User: What surface does this minibinder cover on its target, a hemoglobin from Alphaproteobacteria?

Target sequence: MNLSQDDIDAIRASYMQLSSDLQHAGDVFYDTLFEHAPDTRNMFLTDMSAQAMKLMSTLGLVVSQLQNSEALEPVVKDLALRHLAYGVEEQHYAQVRAALMHMLTILLERPQADQACAAWGRAYDGLADVMIKIAYPERRGKLPIG

Starting binder: MSEDEEEKALAYQFALFSAFFAPMRGFARASGGNEPVIERLERNKEEFEREYEEARRRLRRRRQ

This is the structural model for those sequences.
């Protein structure tokens, strides 16, 4: 799915605003992402604060590349097949999306928050939908979580 | 929490990380394949994969 220039601009601007206190943004995102997860998240070697910053640095790398954005479809096939093997399902994409939207909604001022949510939502949904379709082409009605 | 429930919970957390990284890698590759950025994204992904495998090994060791 191609992003418009307005979408790219909104995504870029949103990240710049979050970067004024990137650790806080990361903590909000991480806590929301794992809000339904059991207490085993502390079994990782890297502490939660550092993991949150790793997620935010990954977003920053993505934002840095949007200046040269192209169509997203060419890269999804191998990714979708590998992520099927990891057990990634629609519910996991939905939780990541929700965490991203929550972070943007509570940390940005309106109307910029609304613009950012729309832009990030289009970007994330476009790729996630293609990955789900490739991984589960005939199983939409068979997925445990609809 | 039973050991089977712990392993399921860890798998759920890994699936969430994977659901985060896949779209982000898709965006980066579509942007023209800047190799230093792609390498950093892969390194970040590999760190989470390594942590998942280590956590899983620790759970299995406790079962033995």
């Amino acid at each position: 799915m191609n992003l418009s220039q307005d979408d790219i601009d909104a995504i870029r601007a949103s990240y710049m605003q979050l970067s004024s206190d990137l650790q806080h943004a990361g903590d909000v995102f991480y806590d929301t992402l794992f809000e339904h997860a059991p207490d085993t998240r502390n079994m990782f070697l890297t502490d939660m604060s550092a993991q949150a910053m790793k997620l935010m640095s990954t977003l920053g790398l993505v934002v840095s590349q949007l200046q040269n954005s192209e169509a997203l479809e060419p890269v999804v096939k191998d990714l979708a097949l590998r992520h099927l093997a990891y057990g990634v399902e629609e519910q996991h994409y939905a939780q990541v999306r929700a965490a991203l939207m929550h972070m943007l909604t509570i940390l940005l001022e309106r109307p910029q928050a609304d613009q950012a949510c729309a832009a990030w939502g289009r970007a994330y949904d476009g790729l996630a939908d293609v990955m789900i379709k490739i991984a589960y082409p005939e199983r939409r009605g068979k997925l445990p979580i609809g | 929490m039973s050991e089977d429930e712990e392993e399921k919970a860890l798998a759920y957390q890994f699936a969430l990380f994977s659901a985060f990284f896949a779209p982000m890698r898709g965006f980066a590759r579509a942007s023209g394949g800047n190799e230093p950025v792609i390498e950093r994204l892969e390194r970040n992904k590999e760190e989470f994969e390594r942590e998942y495998e280590e956590a899983r090994r620790r759970l299995r060791r406790r079962r033995q």

Reply: It covers a largely helical surface, rich in aliphatic and aromatic side chains with polar ones among them. The binder lays two helices against it. All structures here are computed, and outcomes reflect predicted interface scores, with no affinity measured. Each trial makes swaps in the parent, the best binder so far.

User: What do E6T and A15Y do?

Reply: Computed binding goes down sharply, and no reliable pose emerges. In the parent, binder Glu6 only grazes target Thr40, while binder Ala15 rests against target His92. Tyrosine may be too large there, though its effect is not isolated.

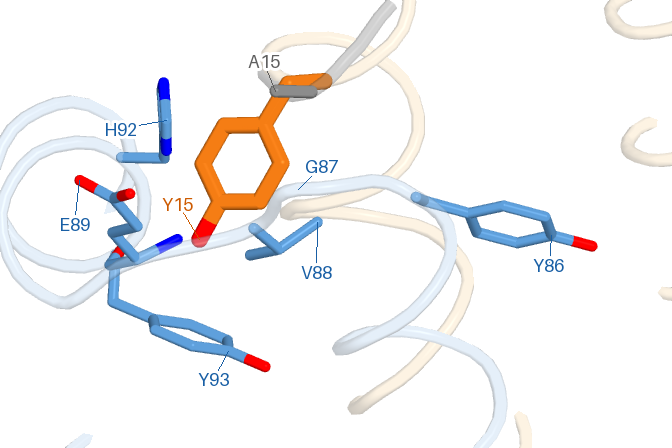
A15Y overlaid on the parent's pose, with the old side chain gray, the new one orange, and target residues including Val88 and His92 blue. These views use one predicted model apiece and draw its polar contacts as dashes; the text counts only contacts that most of the models share.

User: What about E6Y with A9E?

Reply: The pair is expected to hurt badly. Binder Glu6 and Ala9 both just brush target Thr40, and the variant cannot be placed with confidence. Such light contacts do not explain the loss.

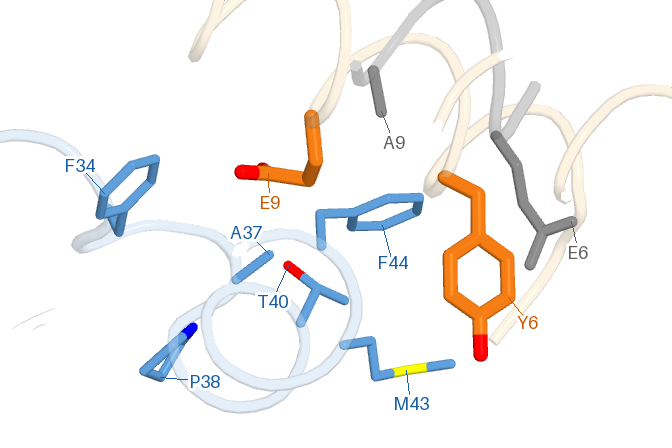
E6Y and A9E near target Pro38, Thr40 and Met43.

User: And Q13N with A15L?

Reply: These swaps are predicted to weaken binding greatly, leaving the pose uncertain. Binder Gln13 lies against target Phe34 and Arg41 and hydrogen-bonds to Thr40. The shorter asparagine may not reach them, or leucine may crowd target His92 where binder Ala15 fits.

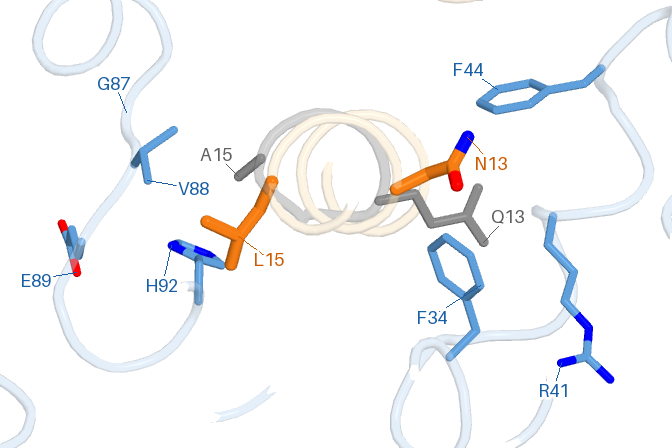
Q13N and A15L on the parent's pose, with target Phe34, Arg41 and His92.

User: How do F48I and Y52W fare?

Reply: Computed binding goes up, making this the parent. On the binder's second helix, Ile48 meets the same target residues as phenylalanine: Gln51, Lys54 and Leu55. Binder Trp52, like tyrosine, only skims target Phe44, while binder Glu51 loses contact with that ring. The contacts do not reveal why the pair helps, or which swap matters.

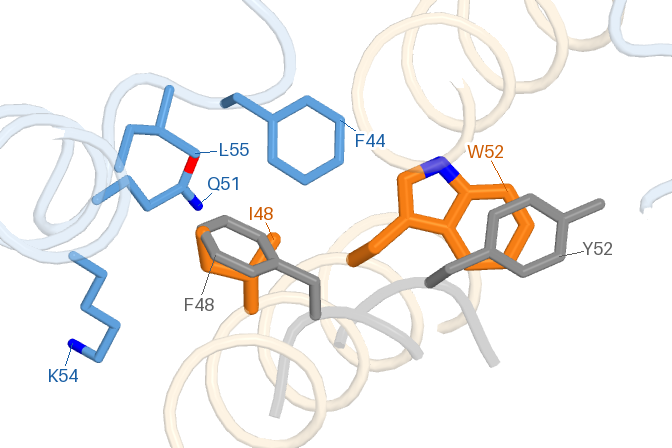
F48I and Y52W beside target Phe44, Gln51, Lys54 and Leu55.

User: What happens with A19L and P23I?

Reply: The variant is inferior by the score. Binder Ala19 nestles against target His92 and Tyr93, with a backbone hydrogen bond to Tyr124. Leucine adds target Val88 and Val96 but loses that bond, while binder Ile23 keeps proline's partners. Binder Phe20 also parts from target Leu59, suggesting that added bulk shifts the first helix.

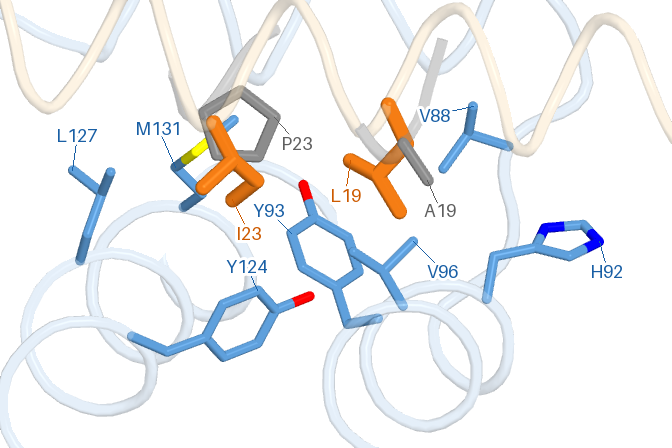
A19L and P23I among target His92, Tyr93, Tyr124 and Leu127.

User: And A22S with R40Y?

Reply: They are expected to reduce affinity severely, with no dependable pose. Binder Ala22 lightly touches target Met131, and binder Arg40 leans on target Leu61. Serine may be too polar, or tyrosine too rigid to replace arginine's flexible chain, but the cause is unresolved.

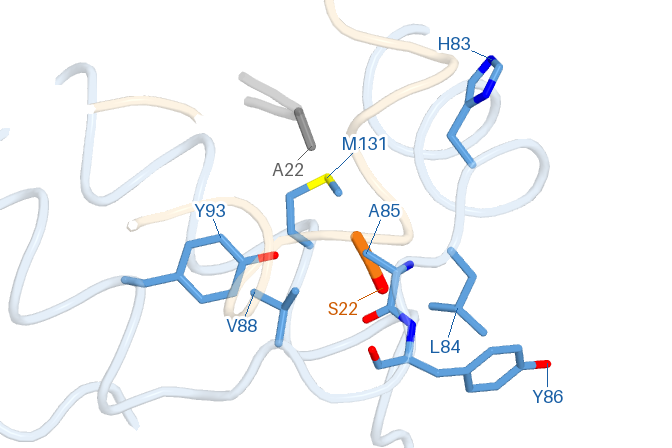
A22S on the parent's pose, near target His83, Tyr93 and Met131.

User: What does F21I do alone?

Reply: It is predicted to weaken binding. Binder Phe21 spans target Leu55 and Thr58, whereas isoleucine reaches only Thr58. Binder Arg25 also loses its hydrogen bond to target His83. Despite some new contacts elsewhere, the ring's longer reach seems to matter.

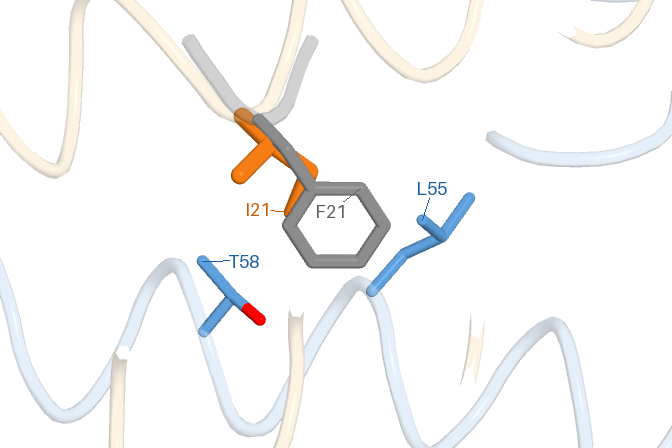
F21I beside target Leu55 and Thr58.

User: And A19E?

Reply: Computed binding drops steeply, and the binder has no convincing placement. With only one swap, the loss belongs to this position. Glutamate probably forces both bulk and charge into the snug space that binder Ala19 occupies against target His92 and Tyr93.

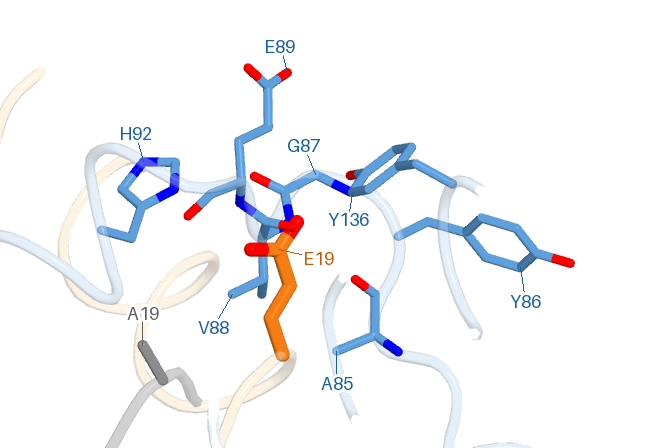
A19E on the parent's pose, with target Val88, Glu89 and His92.

User: How about F27M?

Reply: This swap is expected to enhance affinity and is carried forward. Binder Phe27 contacts target Leu3, Val62, Leu66, Leu72 and Leu127. Methionine keeps Val62 and Leu127 and trades the others for target Met1 and Ala123. A flexible nonpolar chain may fit this pocket better than a rigid ring. Nearby, binder Arg29 gains contact with target Val75.

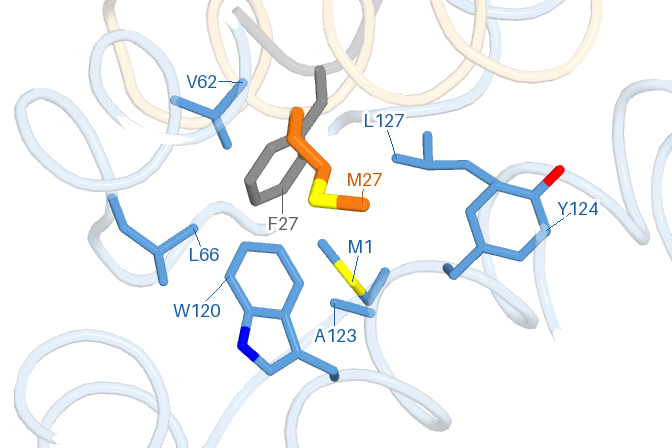
F27M among target Met1, Val62, Ala123 and Leu127.

User: What comes of L41I and E51D?

Reply: The result is superior by the score and becomes the parent. Binder Ile41 retains leucine's contact with target Thr58 and adds Leu61. Binder Asp51 keeps glutamate's hydrogen bond to target Gln51 and still touches Thr46, though without hydrogen-bonding to it. Better nonpolar packing may outweigh the lost bond, but neither swap is tested alone.

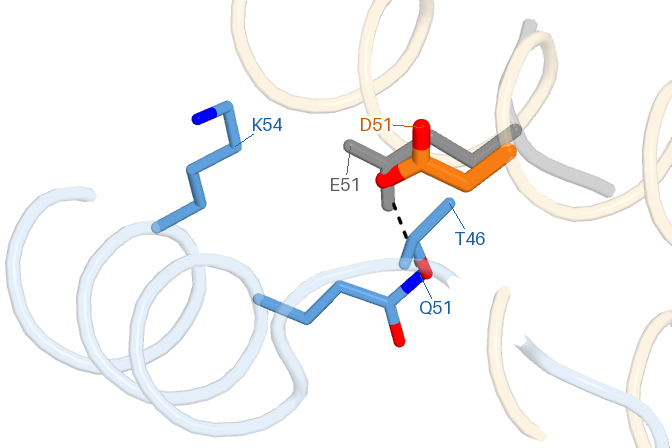
E51D near target Thr46, Gln51 and Lys54.

User: What about A19L with A30S?

Reply: Together they are expected to hurt greatly, and no trustworthy pose results. Leucine may crowd binder Ala19's site beside target His92 and Tyr93. Serine also brings a hydroxyl to where binder Ala30 meets the nonpolar target Leu72.

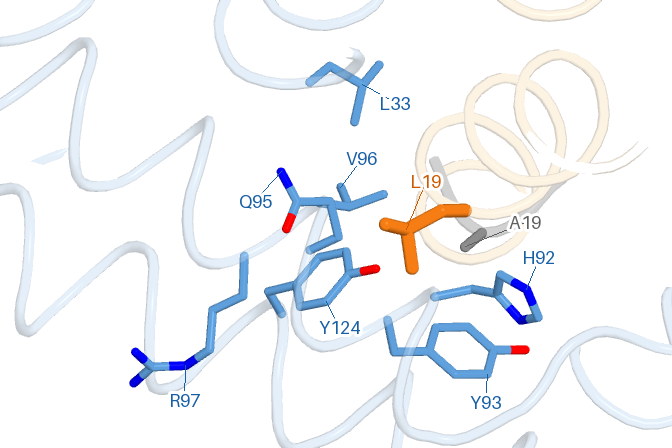
A19L on the parent's pose, beside target His92, Tyr93 and Tyr124.

User: And A19L with P23I, on the current parent?

Reply: Computed binding goes down again, now by a large margin. Binder Leu19 once more gains target Val88 and Val96 while losing the backbone hydrogen bond to Tyr124. Binder Ile23 exchanges target Tyr93 and Met131 for Leu127 and Ala128. Binder Phe20 loses target Thr58 and Leu59, so the larger residues seem to unseat their neighbour.

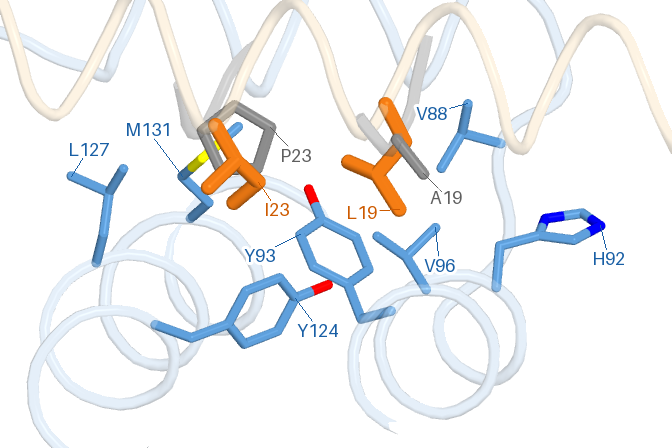
A19L and P23I with target Val88, Val96, Tyr124 and Met131.

User: What do A19L and G26L give?

Reply: A design far inferior by the score, whose pose is unclear. Binder Gly26 sits at the edge of contact with target Val76, Leu79 and Leu127, which need not mean there is room for leucine. Every variant replacing binder Ala19 loses ground, however, so G26L cannot be singled out.

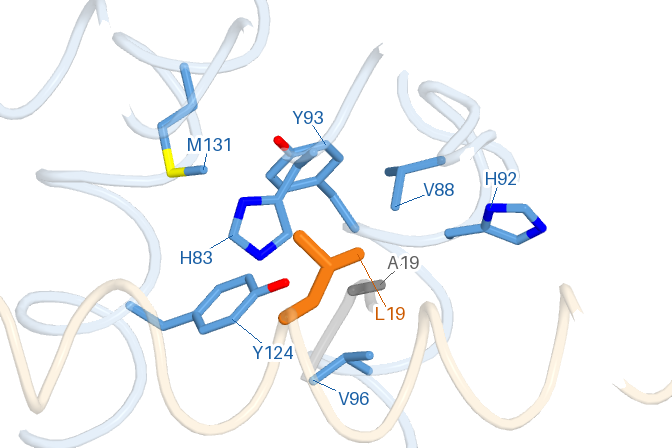
A19L amid target His92, Tyr93, Val96 and Tyr124.

User: How do P23I and A30S do together?

Reply: They are expected to reduce affinity. Binder Ile23 gives up target Met131 for Leu127 and Ala128, and binder Ser30 makes only glancing contacts where alanine sits firmly on target Leu72. Binder Ala19, though unchanged, loses its hydrogen bond to target Tyr124, hinting that binder Pro23 helps position this stretch of backbone.

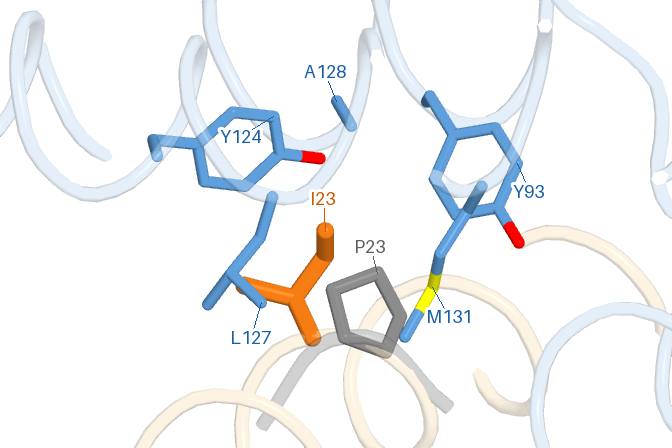
P23I near target Tyr93, Tyr124, Leu127 and Ala128.

User: And N44F with I48F?

Reply: The pair is predicted to weaken binding greatly. Binder Asn44 hydrogen-bonds to target Thr58 and the backbone of Lys54. Phenylalanine touches target Lys54 and Leu55, but its ring can form neither bond. The restored binder Phe48 shifts to target Phe44 and Gln51, and binder Phe21 loses target Leu55 and Thr58. The new rings plausibly disturb the existing packing.

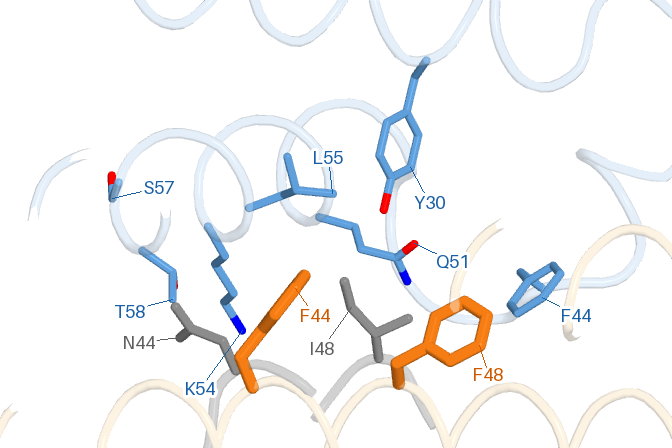
N44F and I48F beside target Phe44, Lys54, Leu55 and Thr58.

User: What about R29Y and N34E?

Reply: Computed binding goes far down, with no credible pose to inspect. In the parent, binder Arg29 lies on target Val75, and Asn34 in the binder's loop grazes target Gln65. These contacts offer no clear explanation.

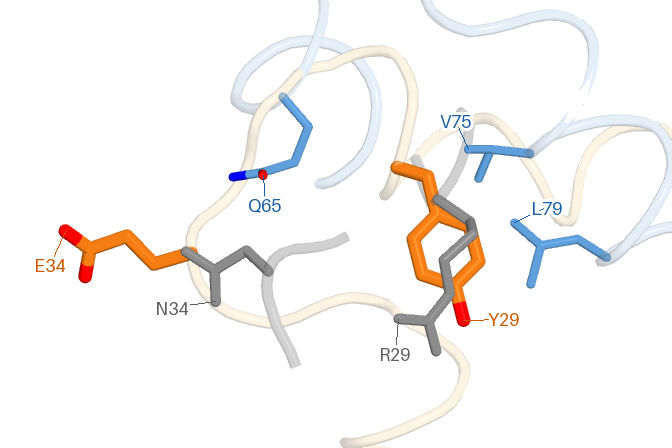
R29Y and N34E on the parent's pose, with target Gln65, Val75 and Leu79.

User: Which design is best overall?

Reply: The one carrying F27M, L41I, F48I, E51D and Y52W. It is far superior to the start by the score, and its interface is predicted with confidence.

Final binder: MSEDEEEKALAYQFALFSAFFAPMRGMARASGGNEPVIERIERNKEEIERDWEEARRRLRRRRQ

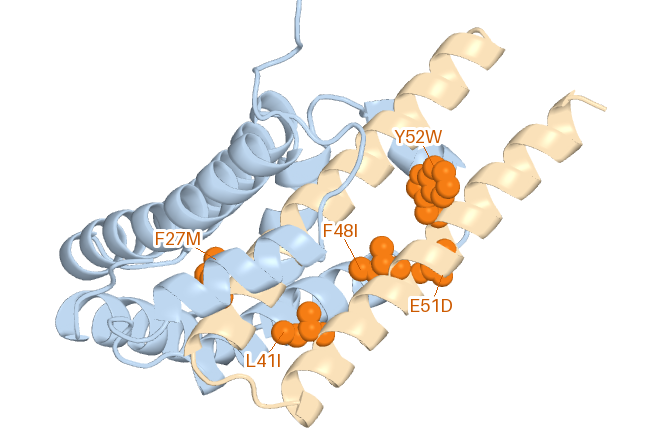
The whole final complex, with the target pale blue, the binder pale orange and the changed side chains as orange spheres.

User: What does this target want from a binder?

Reply: The predictions favor a nonpolar face on the binder's first helix, carried by Leu16, Phe17, Phe20, Phe21 and Met24, with a ring at 21 and flexible methionine at 27. They also favor keeping the binder's compact Ala15, Ala19 and Pro23 around target His92, Tyr93 and Tyr124, although only Ala19 is tested alone.

On the binder's second helix, they favor branched isoleucines at 41 and 48, each introduced with a partner, Asp51 and Trp52 respectively. Polar anchors remain: binder Asn44 hydrogen-bonds to target Lys54 and Thr58, and binder Glu47 forms a salt bridge with target Lys54.

The predictions argue against bulk or charge at the small positions, against trading hydrogen bonds for rings, and against new contacts that cost binder Phe20 or Phe21 their packing.